Researcher: The target is a late embryogenesis abundant protein LEA-2 subgroup domain-containing protein from Thermofilaceae.

Target sequence: MYVYFAYSRWYLEVFSIKTLNVTLENWTLGTNQRPFVEVRLRIESSNREPLRVNYITVSVQQGSETLREVTLSYPQGLPLAGSRAFTARLELPSYADPHCLSRGGCFFRVEVGVVSRFGIVPLQFTLSP

Starting binder: SSPAFDAGFEAFVVYYRELIEHARRRGRSRRTIRRIQRQFLIAFVNYDEEELEEEFRELLAAA

Modelled complex:
Amino acid sequence: MYVYFAYSRWYLEVFSIKTLNVTLENWTLGTNQRPFVEVRLRIESSNREPLRVNYITVSVQQGSETLREVTLSYPQGLPLAGSRAFTARLELPSYADPHCLSRGGCFFRVEVGVVSRFGIVPLQFTLSP
Amino acid sequence: SSPAFDAGFEAFVVYYRELIEHARRRGRSRRTIRRIQRQFLIAFVNYDEEELEEEFRELLAAA
């Protein structure tokens, strides 16, 4: 394998980013004045050097419709050494049926913005409840 | 590393090399090459093999 010095750093960064994984640890429904979903995510990476997370966007999807979306922002880059848990609360619109998460028809989408030398790289994950 | 990881690395190197060499032969600017690198990185980390092959063809045509 011929590896130009600039290419070597690029390859290392690519495979560092690919070690990142998102799993759904838990979610719960609430029914105060408006239905809401509280989602607990685990984000982990096996990379020796911590990846830096710039943002985490969590949404509840019903088909192609985004029922609600929230973003956790880390403008300075949150280091991800090993694994970290994140919690997001999504207040759903009044017309939404949050039981679509247990019956089917709804799912979570997570986008993690990772800091790289080429800018912020979005990684997308679809998680089934 | 796993065999699936090693195979993905090999495919990445082949696609990446073709994209960048093609862009350089066409005299693309450093800024354009950076954009292609970022677009391919995003595709590689997010897409399955079939989607990646389609994105590669589109990026190659644009390079």

Modeller: Every structure and outcome here is computed, and none has been confirmed by experiment.

Researcher: What does R38H do in the binder's second helix?

Modeller: It is predicted to be neutral. Like arginine, histidine lies against target F118 and hydrogen-bonds to the I120 backbone. It also reaches G119, while other binder residues gain or lose contacts. The starting design remains the template.

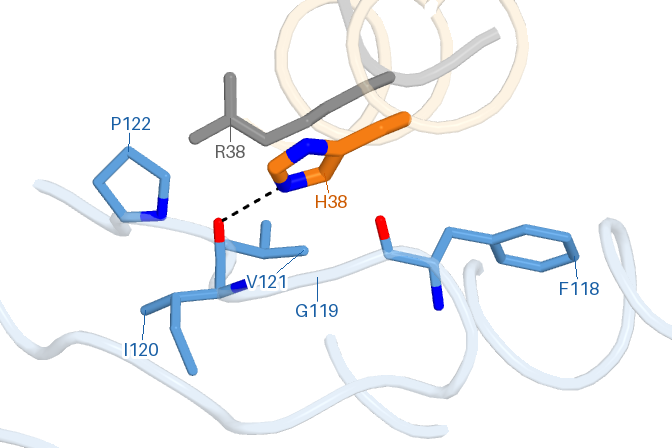
R38H beside target residues F118 to P122, with the old side chain gray, the new one orange and the target blue. Only one of the repeated predictions is pictured each time, with dashes for its possible hydrogen bonds; some don't hold up in repeat predictions, and the text doesn't count them.

Researcher: And F5P with R34V?

Modeller: The pair comes out level. In the first helix, proline gives up phenylalanine's contact with target F15 and only grazes Y11. Valine still meets target F118 and removes a positive charge near R117. Loss and relief may cancel, but neither is tested alone.

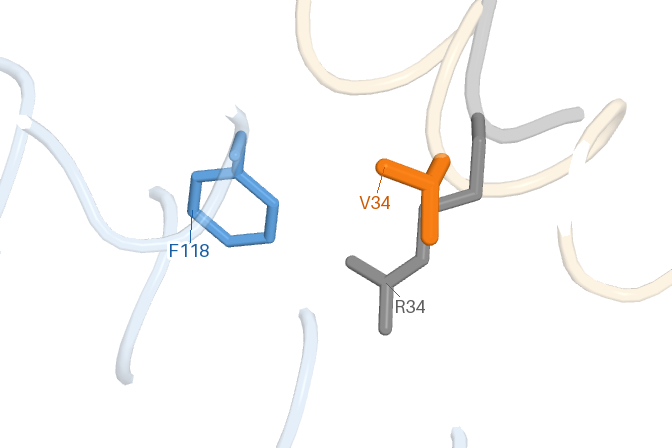
R34V beside target F118.

Researcher: How does V45L fare?

Modeller: It makes no real difference in silico. Leucine touches the same target residues as valine, I17, K18 and L123, so this site seems to accept either aliphatic side chain.

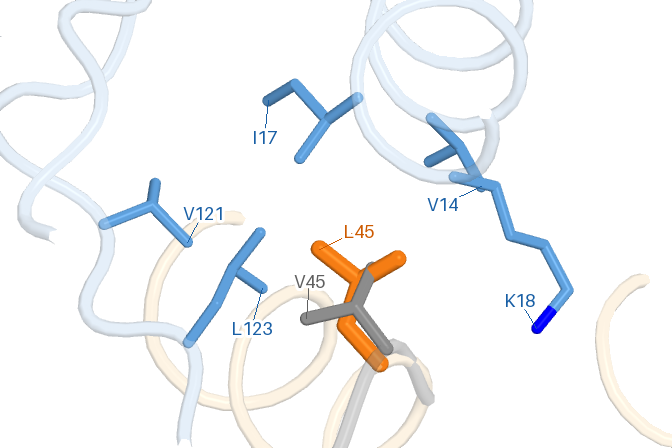
V45L among target V14, I17, K18, V121 and L123.

Researcher: What about I42R?

Modeller: That variant underperforms in silico. Isoleucine rests on V121 and P122 in a target strand, whereas with arginine the binder cannot be placed reliably. A long, charged side chain probably suits this nonpolar patch poorly.

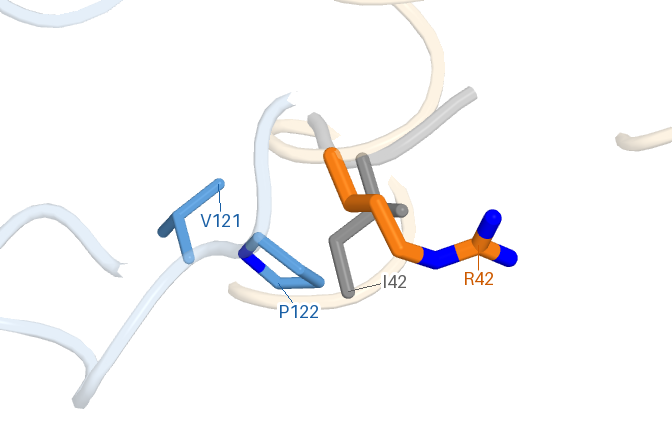
I42R near target V121 and P122.

Researcher: And L41V, next door?

Modeller: It comes out ahead in the prediction and becomes the template. Leucine touches target W10, V14, I17 and V121; valine keeps V14 and V121 and adds F118. Binder R34 leaves F118, while R38 gains a hydrogen bond to its backbone. The shorter side chain may let the helix settle better there.

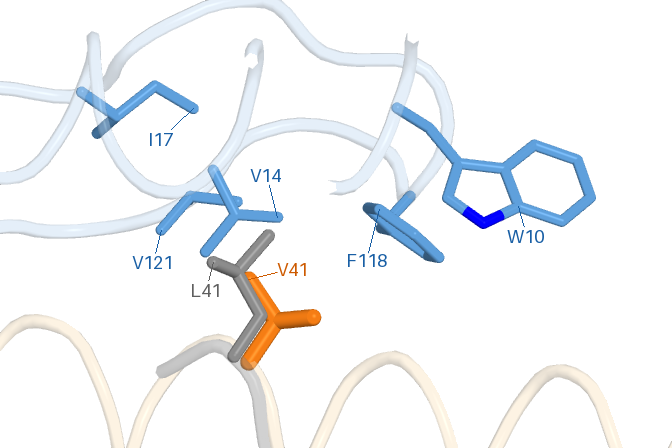
L41V among target W10, V14, I17, F118 and V121.

Researcher: What happens with E10A and V14I in the first helix?

Modeller: Together they are predicted to be strongly deleterious, leaving the binding mode uncertain. Neither original residue touches the target consistently, so contacts don't explain it.

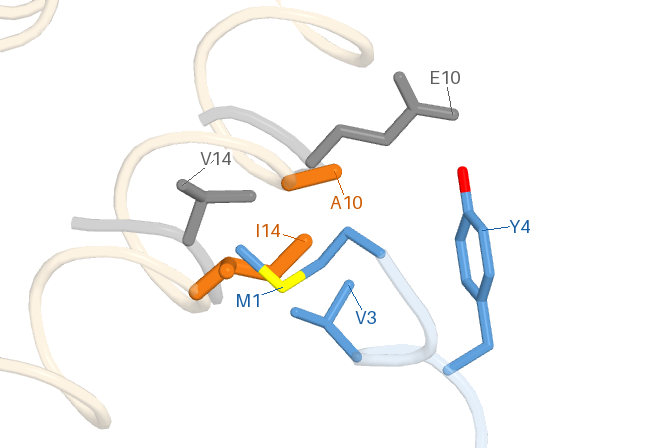
E10A and V14I laid onto the template's pose, with target M1, V3 and Y4.

Researcher: How about F44L with N46S?

Modeller: This variant falls far behind in the prediction and has no dependable placement. In the template, F44 lies against target V14, F15 and K18, and N46 hydrogen-bonds to the backbone of P122 and Q124. Leucine lacks the ring and serine has less reach; either could be responsible.

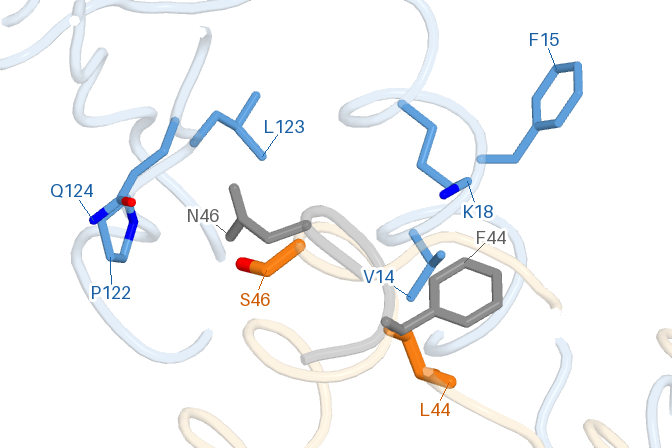
F44L and N46S with target V14, F15, K18, P122, L123 and Q124.

Researcher: What does R38H do with V41 in place?

Modeller: Here it underperforms badly in silico, and the complex is no longer modelled with confidence. Arginine in this template bonds to the backbone of both target F118 and I120. Histidine may be unable to replace that arrangement, though it was tolerated alongside L41.

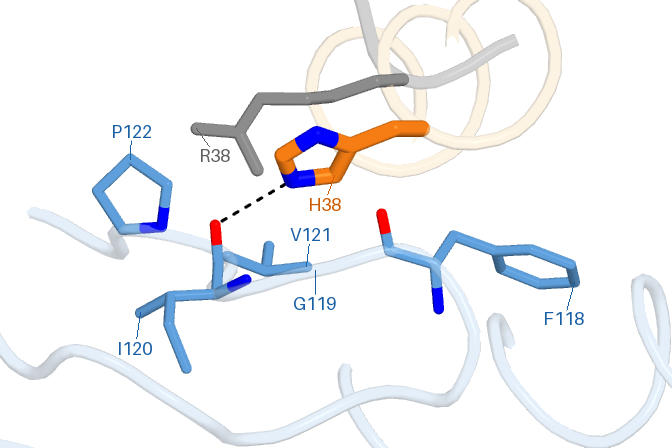
R38H near target F118, G119, I120, V121 and P122.

Researcher: And I42V?

Modeller: It is predicted to be highly deleterious on this template. Isoleucine touches target P122, and with valine no trustworthy arrangement emerges. That contact hardly explains so large an effect from one methyl group.

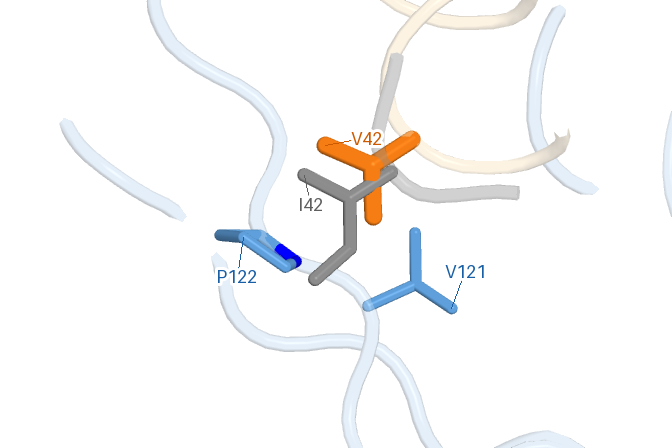
I42V beside target V121 and P122.

Researcher: What about Y16L, R17P and R38H together?

Modeller: They come out far ahead in the prediction, and all three enter the template. Binder Y16 and R17 only brush the target, whereas leucine sits against its Y7 and W10, and proline against Y7. Histidine meets target F118 and G119 and keeps the I120 hydrogen bond. Binder F5 also gains contacts with target Y11 and L12.

Since R38H alone does badly on the same template, the first-helix pair appears to make the difference, perhaps by fitting compact nonpolar side chains against aromatic rings. Their individual shares are unknown.

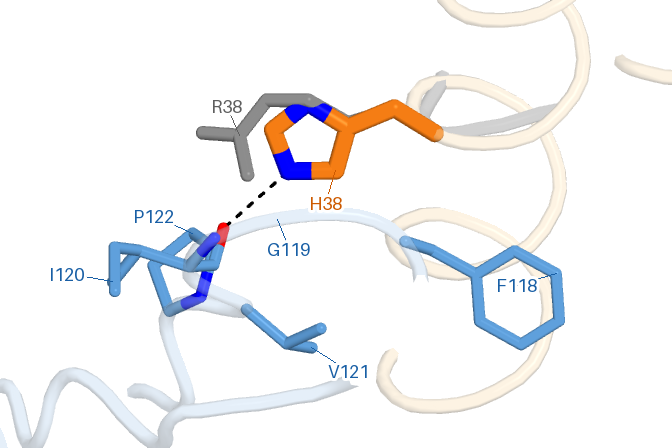
R38H with target F118, G119, I120, V121 and P122.

Researcher: How do F9M, F44W and A63V fare?

Modeller: The variant underperforms by a wide margin in silico. Methionine keeps target S8 and Y11 but loses Y4. Tryptophan adds target F15 but loses the backbone hydrogen bond with K18, and binder V45 and Y47 lose K18 too. Position 63, at the binder's end, stays clear of the target. Losing one ring or enlarging the other could be the cause.

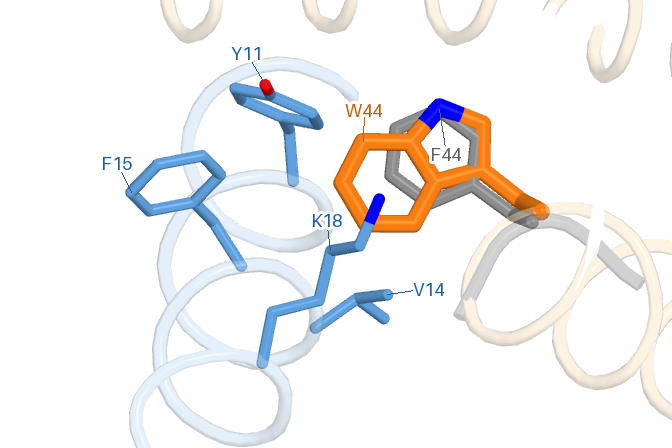
F44W among target Y11, V14, F15 and K18.

Researcher: What does the charge reversal E10R do?

Modeller: The prediction is essentially unchanged. Neither side chain makes lasting contact with the target, which may be why the charge matters little.

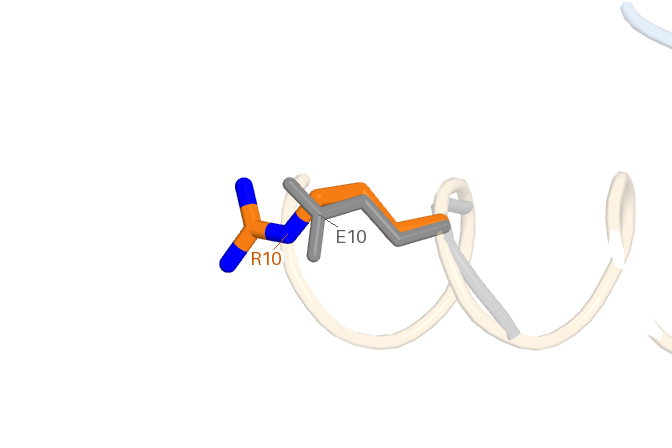
E10R, with no target residue close enough to be drawn.

Researcher: And Q37V in the second helix?

Modeller: It is predicted to be neutral, so the template stays. Valine touches target F118 just as glutamine does, suggesting that the amide is dispensable.

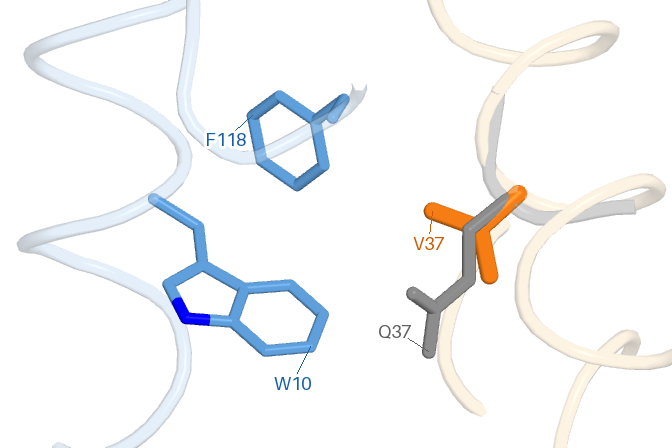
Q37V near target W10 and F118.

Researcher: What about F9A, F12Y and L16I?

Modeller: That combination lands far behind in the prediction. Alanine loses target Y4 and S8, tyrosine loses Y7, and isoleucine loses W10. Thinner coverage of the target's aromatic helix is a plausible cause, though no single substitution can be blamed.

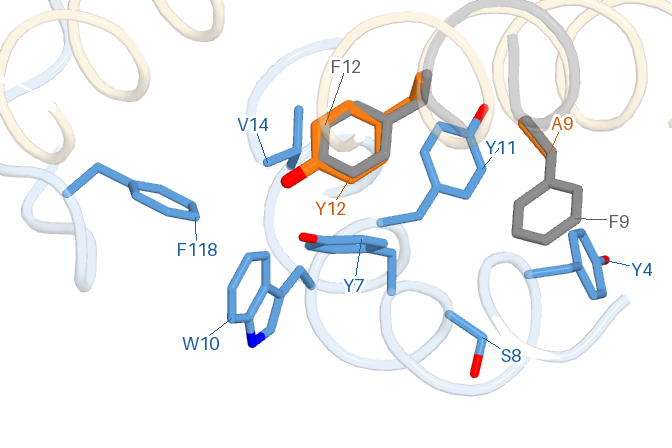
F12Y and F9A with target Y4, Y7, S8, W10, Y11, V14 and F118.

Researcher: And Q37V combined with A4E?

Modeller: The variant ties with the template in silico and is not carried forward. Valine again meets target F118. Near the binder's start, glutamate only skims target Y11 and F15, as alanine does.

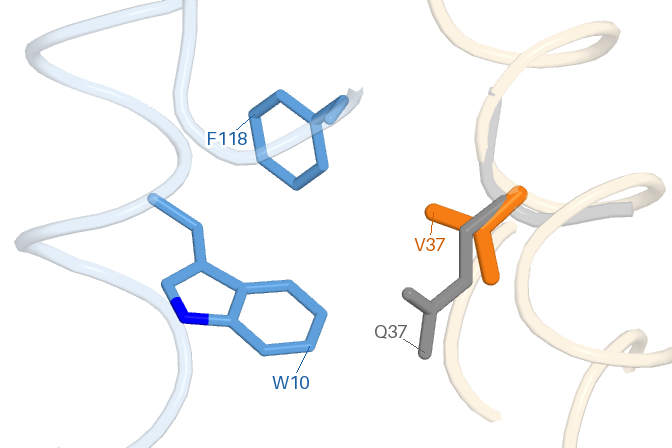
Q37V with target W10 and F118.

Researcher: How does V14E with I42V turn out?

Modeller: It outperforms the template in silico, and both substitutions are kept. Position 14 stays off the target, and V42 retains the contact with target P122. Binder Q37 gains target W10 and N46 gains L123, while H38 loses F118. Glutamate may suit an exposed position, but its effect isn't isolated. I42V did badly earlier, so its value evidently depends on the surrounding sequence.

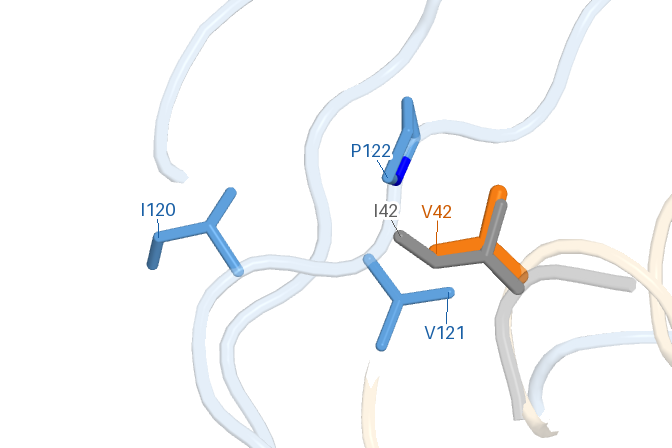
I42V beside target I120, V121 and P122.

Researcher: Which design is best overall?

Modeller: That one, carrying V14E, Y16L, R17P, R38H, L41V and I42V. It comes out far ahead of the start, with a confidently predicted interface.

Final binder: SSPAFDAGFEAFVEYLPELIEHARRRGRSRRTIRRIQHQFVVAFVNYDEEELEEEFRELLAAA

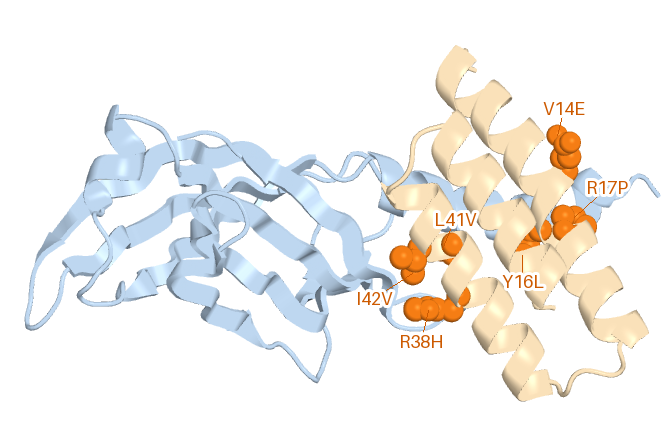
The final complex, with the target pale blue, the binder pale orange and side chains that differ from the start as orange spheres.

Researcher: What does this target want from a binder?

Modeller: The predictions favor nonpolar coverage of its helical face, especially Y4, Y7, W10, Y11 and V14. The binder supplies phenylalanines at 5, 9, 12 and 44, along with L16, P17 and I20 against target Y7.

Toward target F118 to Q124, they favor aliphatic side chains: valine over leucine at binder 41, valine or isoleucine at 42 depending on context, and valine or leucine at 45. Binder H38 and N46 add hydrogen bonds to the target backbone. Positions 4 and 37 tolerate the changes tried, and position 10 accepts either charge.

The predictions argue against arginine at 42 and against combinations that replace F9 or F44, though those always involve other substitutions. They also warn against assuming that a change at 38 or 42 transfers from one template to another.